A tryptophan sits at one end of the site on this target, a glutathione S-transferase N-terminal domain-containing protein from Actinomycetes. Beside it, a proline-bearing loop leads into a helix that presents methionine and leucine side chains bordered by arginines. The binder is an 88-residue minibinder.

The target sequence is: MSTQADEVVVYTRPGCPYSMLLRLGIRRTGLQHTEVDIWQDPQAAAFVRSVADGNETVPTVTIGGTAMVNPSTQQVMAAVAQHAPHLLPPSDAKPRRLGLRRRDAGQDGSS

The starting design is: GPFGPNGKISVEQLAAFVRMLIQMAEEAGDKDYLEDVAKQVRELLRFYAKNNGLDVDVDDLDVKNVTIEELKKYARRKIREIAKLLNQ

Predicted structure:
Amino acid sequence: MSTQADEVVVYTRPGCPYSMLLRLGIRRTGLQHTEVDIWQDPQAAAFVRSVADGNETVPTVTIGGTAMVNPSTQQVMAAVAQHAPHLLPPSDAKPRRLGLRRRDAGQDGSS
Amino acid sequence: GPFGPNGKISVEQLAAFVRMLIQMAEEAGDKDYLEDVAKQVRELLRFYAKNNGLDVDVDDLDVKNVTIEELKKYARRKIREIAKLLNQ
């Protein structure tokens, strides 16, 4: 089983158009990723603020200890190639279904 | 106005964004990917309507069996409804 450092994590929130574009762009490459909804996870929101100049800017992506604020799919793939190239999908990989693993049981209403 | 994390987008920007999502599904030519895109279009429309205080039913789409043409027709219909409600 891969370590957590070998995971692409995408921090999102409901209704964010750029998060949807990135999600679908990454899906098309065949790269697996985990999504975290910062509106349901106060610690995730705090983490995003720590790397985005105090803002809850999404999408924010991490891989191999590197954080990228509002990256393109191409930038994400380049970071994977640099930090965890074993995660790169084969060139003929098909898109994956939306059914991404959630990090924690979600809770709404927290602030 | 331009897209922003906390800002509202115009109905014209919504339409352009939805077109981009559907084009991704059309270019991919994969049924499972089309289903994923259809779900995202539905949720984007749901969020946009709620954020603008509009009562729009977005759940009349069969995402599992939708074709590209059905998704385009659905999206155009919903966006026209939203635009009409915003101009009232």

All structures and changes in binding described here come from computation, and none has been checked by measurement.

In the starting model, the binder's first helix lays F17, L21 and M24 against target P17, L21 and L24. Its second helix runs from Y33, near target R28, to F47, against target W39. In each mutant, the mutations are in the binder.

With E27W+D32E, predicted affinity falls sharply from that of the starting design. Binder E27 forms a salt bridge with target R28, while D32 only grazes target R27. The mutant cannot be placed on the target with confidence, so its contacts are unknown. A bulky indole may fit poorly beside R28, but the two mutations cannot be separated.

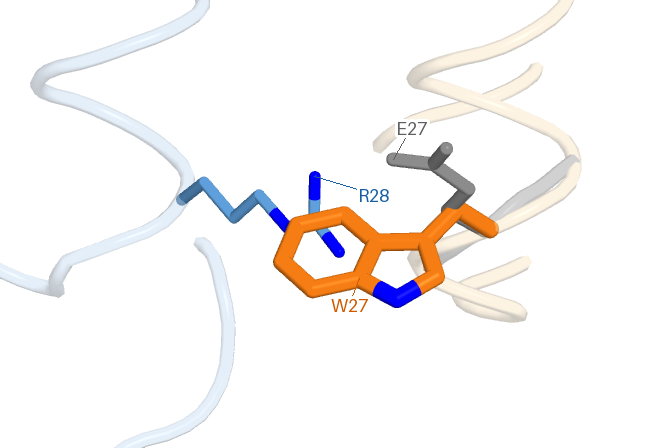
E27W near target R28, with the mutant laid onto the earlier pose, the old side chain in gray, the new one in orange and target residues in blue. In every panel, a dashed line is a polar contact in that particular model; only those that persist from model to model count as bonds in the text.

F17N lowers predicted affinity by a wide margin. The phenylalanine lies against target P17 and L21, whereas the asparagine hardly reaches P17. The binder shifts, its L21 leaves target L21, and its Y33 loses both a hydrogen bond to the target L24 backbone and contact with R28. A small amide is probably a poor cover for this nonpolar patch.

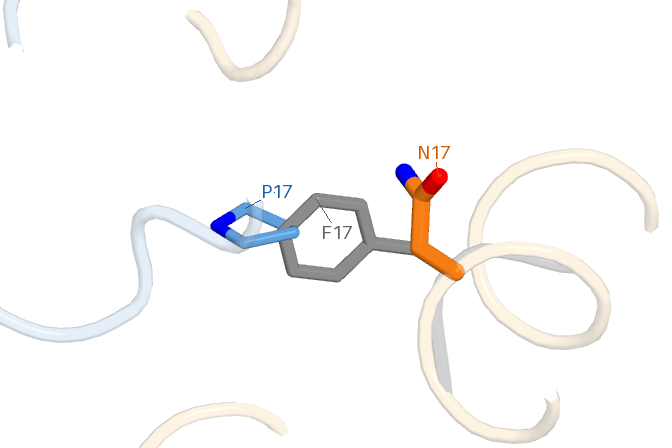
F17N beside target P17, with the old binder laid onto the new pose.

D36E leaves predicted affinity about where it was. The aspartate's salt bridge to target R27 gives way to packing of the longer glutamate against target L24 and R27. The exchange seems roughly even, and the starting design stays.

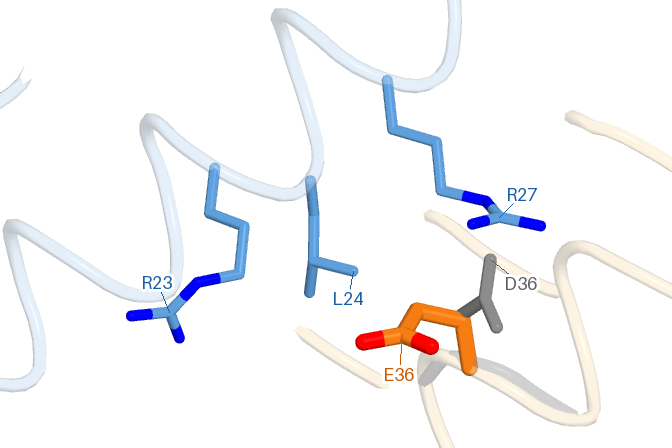
D36E with target R23, L24 and R27, the old binder laid onto the new pose.

For E27D, predicted affinity increases. The shorter acid gives up the salt bridge and only brushes target R28, but contacts appear elsewhere: binder F3 with target G15, F17 with Y18, and L44 with P17. Perhaps letting go of the arginine allows the nonpolar face to settle more closely. This mutant becomes the best design so far.

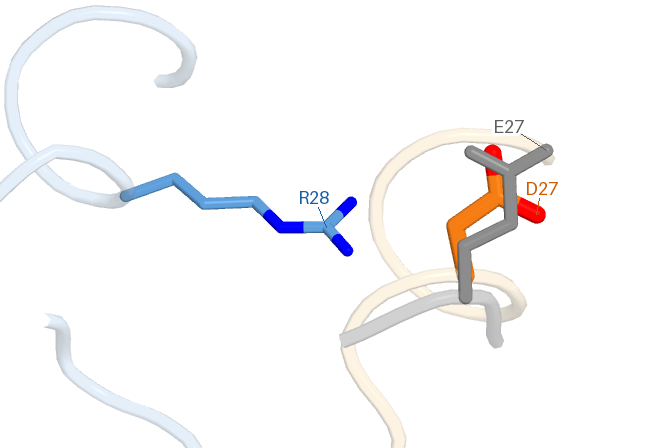
E27D next to target R28.

Adding G1Q to it, predicted affinity decreases. The terminal glycine skims target R13, the glutamine finds no lasting partner, and binder F3 comes off target G15. The N-terminal loop may be disturbed, though such faint contacts explain little.

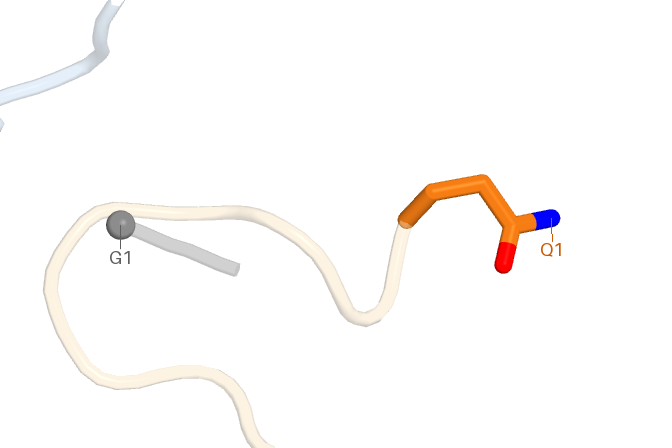
G1Q, with the old binder laid onto the new pose and no target residue close enough to draw.

Predicted affinity is far lower for L21R+D27F, and the mutant has no reliable modelled placement. Binder L21 normally meets target L21 in the nonpolar middle of the interface, where a charged group would be costly to bury. D27F also puts a ring near target R28, so either mutation could be responsible.

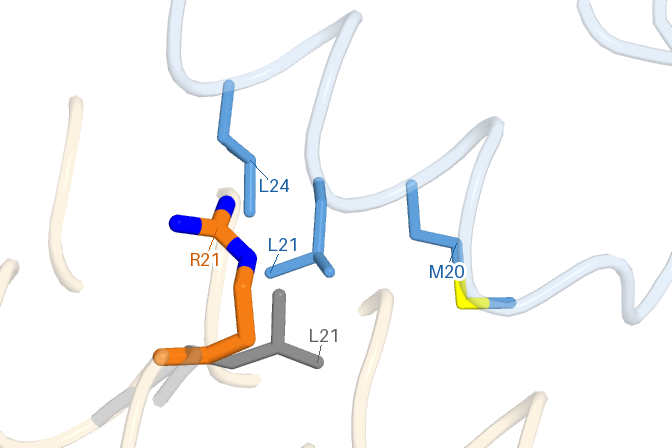
L21R with target M20, L21 and L24, the mutant laid onto the earlier pose.

L44M makes no appreciable difference to predicted affinity. Methionine covers target P17 and M20 as the leucine does, although the binder moves and its F3 leaves target G15. A flexible nonpolar chain apparently serves as well here, and L44 is retained.

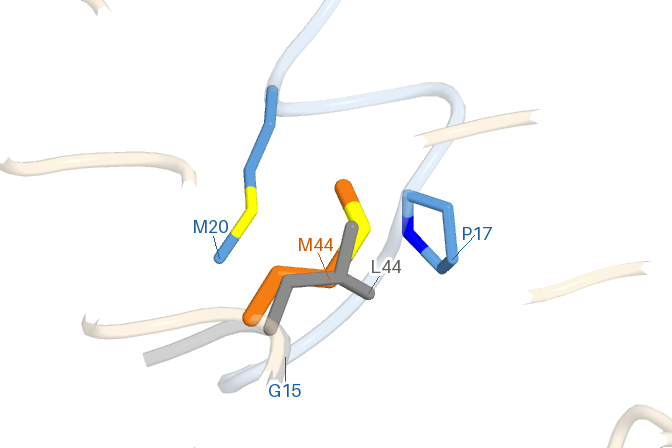
L44M among target G15, P17 and M20.

With D36E+F47L, predicted affinity drops steeply. Binder E36 keeps the salt bridge to target R27 this time and also touches L24. At position 47, the phenylalanine spans target P14, G15 and W39, but leucine holds only P14. Binder M24 picks up target L21, while the contacts that arrived with E27D all disappear. Since D36E alone is neutral in the starting design, the missing ring is the likelier cause.

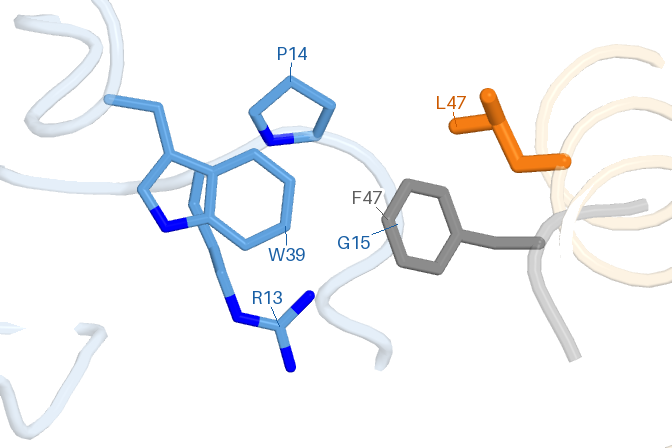
F47L with target R13, P14, G15 and W39.

F3I+Y33K brings a large fall in predicted affinity. In the best design so far, F3 rests on target G15 and P17, and Y33 lies against target L24 and R28 while hydrogen bonding to the L24 backbone. The mutant's position is too uncertain to read contacts from. Both rings go at once, and the lysine would bring positive charge toward the target's arginines, so there are several possible causes.

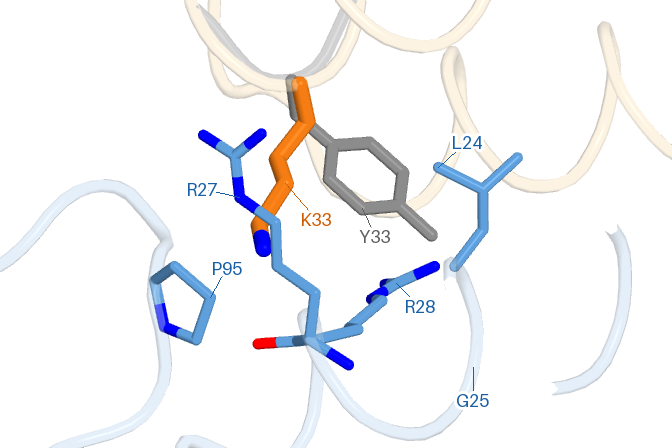
Y33K with target L24, G25, R27, R28 and P95, the mutant laid onto the earlier pose.

For Y33F+E43Q, predicted affinity is much lower, again without a dependable model of the complex. Phenylalanine keeps the ring but lacks the hydroxyl that can bond to the target L24 backbone. Binder E43 has only glancing contact with target M20, which makes the hydroxyl the more obvious suspect, although removing a negative charge near a basic surface could also matter.

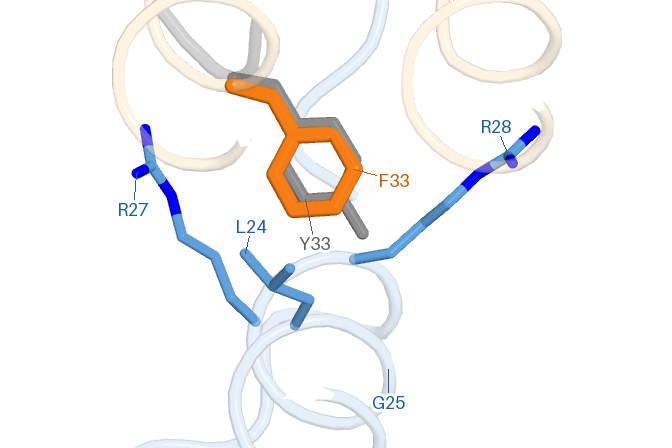
Y33F with target L24, G25, R27 and R28, the mutant laid onto the earlier pose.

Predicted affinity rises with I9Y+V11L. Neither original residue has a consistent target contact, and nor does L11, but Y9 just reaches target G15 and P17. The binder repositions, bringing its M24 onto target L21 while F3 leaves G15 and F17 leaves L21. The tyrosine may be taking over the surface F3 covered, though its share of the gain is not isolated. Both mutations join E27D in the best design so far.

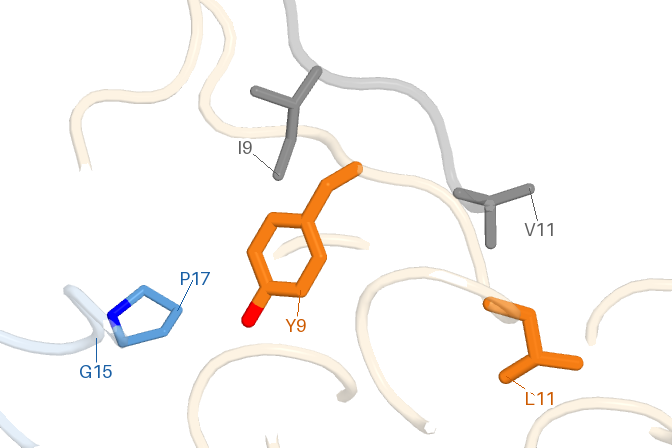
I9Y+V11L, with target G15 and P17.

Q40E gives essentially unchanged predicted affinity. The glutamine lies across target M20 and L24 and hydrogen bonds to R23. Glutamate keeps that packing, adds some against R23 and turns the hydrogen bond into a salt bridge. The cost of stripping water from the charges may offset their attraction, and the mutant is not kept.

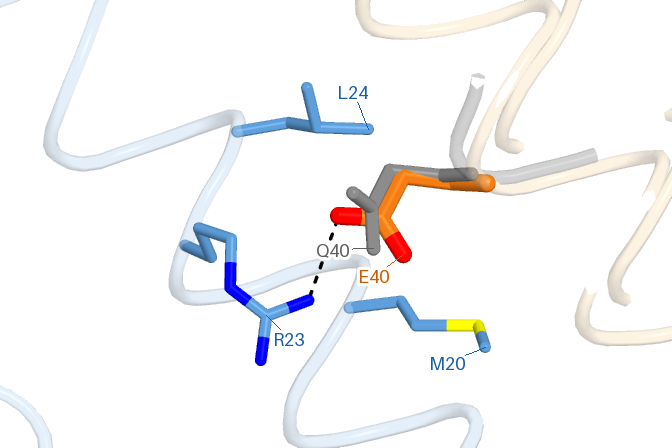
Q40E with target M20, R23 and L24.

With A25G+Q40E, predicted affinity is higher. Binder E40 makes the same contacts as in the previous mutant, including the salt bridge to target R23, and position 25 stays clear of the target as either alanine or glycine. The comparison points to A25G, alone or in concert with E40, but the contacts do not show why. This is now the best design so far.

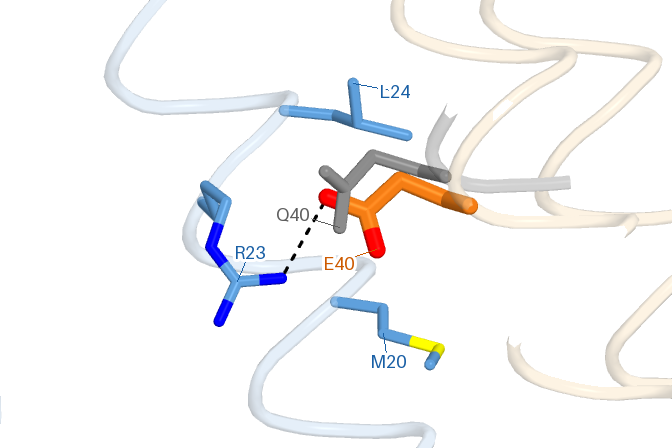
Q40E, from the A25G+Q40E mutant, with target M20, R23 and L24.

L44I decreases predicted affinity greatly. The isoleucine keeps the leucine's contact with target M20 and adds G15, but the binder shifts. Its F17 trades target Y18 for M20, and its L21 loses target M20 and L21. Because methionine is tolerated here, the trouble is plausibly isoleucine's branch next to the backbone, which may change how the helix seats.

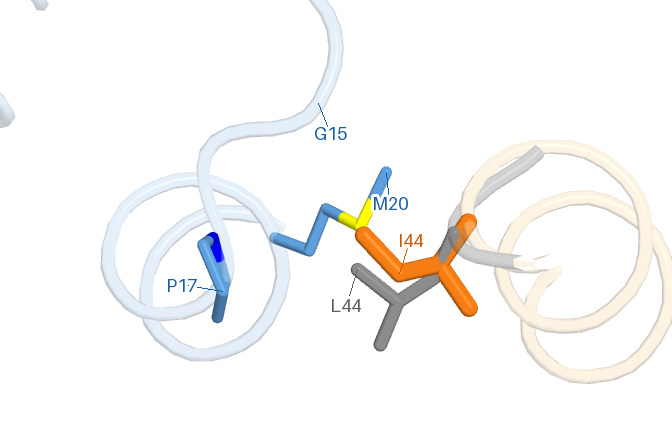
L44I among target G15, P17 and M20.

Predicted affinity also falls for D32K+L44I, though less steeply. Binder D32 has a marginal contact with target R97, and the lysine has no settled partner. I44 again touches target G15 and M20 and the binder moves, with F17 going from Y18 to M20, Y9 leaving P17 and L21 leaving M20. The contact between the two L21 residues is not lost this time, which may account for the milder outcome.

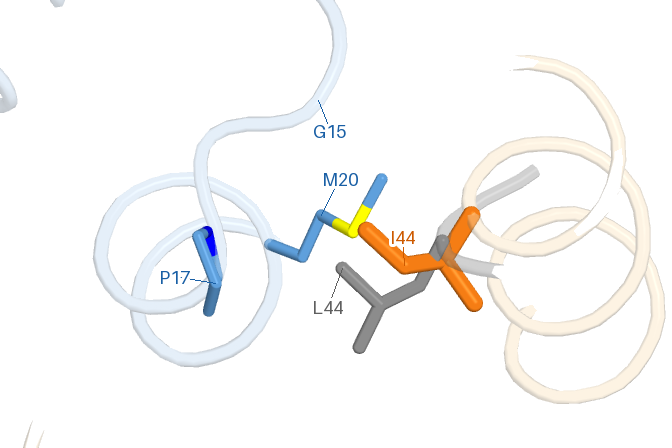
L44I, from the D32K+L44I mutant, among target G15, P17 and M20.

F3Y+V37L yields lower predicted affinity. By now binder F3 only grazes target R13, and the tyrosine makes no persistent contact. Leucine at 37 sits on target L24 just as valine does. Its extra bulk could crowd the interface, but the contacts do not identify a cause.

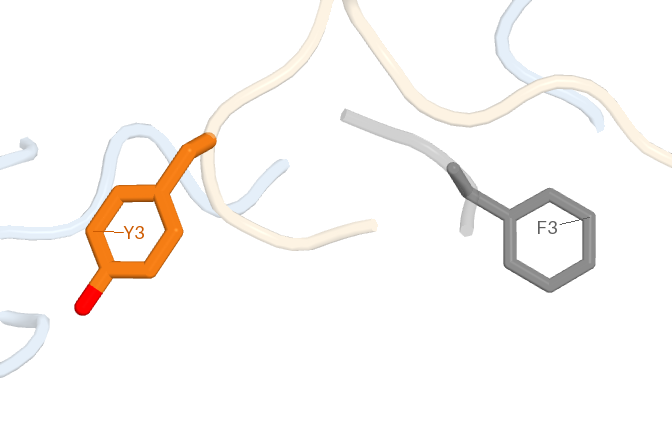
F3Y, with the old binder laid onto the new pose and no target residue close enough to draw.

The best design overall carries I9Y+V11L+A25G+E27D+Q40E. Its predicted affinity is far higher than that of the starting design, and its interface is modelled with confidence.

Its sequence is: GPFGPNGKYSLEQLAAFVRMLIQMGEDAGDKDYLEDVAKEVRELLRFYAKNNGLDVDVDDLDVKNVTIEELKKYARRKIREIAKLLNQ

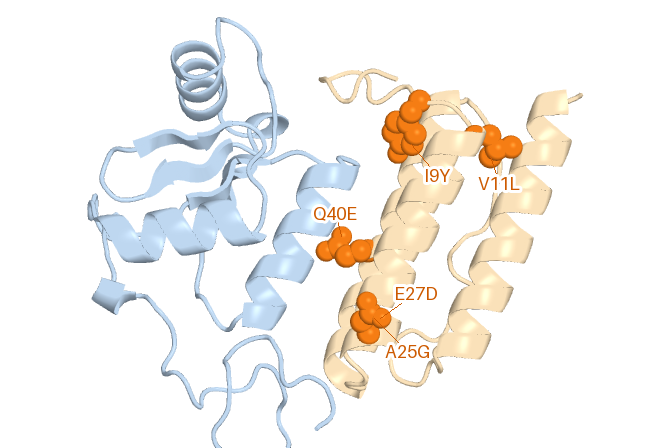
The final complex, with the target in pale blue, the binder in pale orange and the side chains that differ from the start as orange spheres.

For this target, the predictions favor a continuous nonpolar face over its P17, Y18, M20, L21 and L24, supplied by binder Y9, F17, M20, L21, M24, V37 and L44. They favor a large nonpolar side chain such as phenylalanine at binder position 17, and leucine or methionine at 44. At the ends of that face, they appear to prefer phenylalanine at 47 against target P14, G15 and W39, and tyrosine at 33 bonded to the target L24 backbone, though both readings rest on paired mutations.

Along the arginine border, the modelled preferences are looser. Either acid serves at binder position 36 opposite target R27, glutamine or glutamate serves at 40 opposite R23, and a short aspartate at 27 does better than a glutamate bridging to R28. The predictions argue most clearly against a small polar residue at binder position 17 and isoleucine at 44. More tentatively, they discourage positive charge at 21 or 33, a bulky ring at 27, and losing the hydroxyl at 33 or the ring at 47.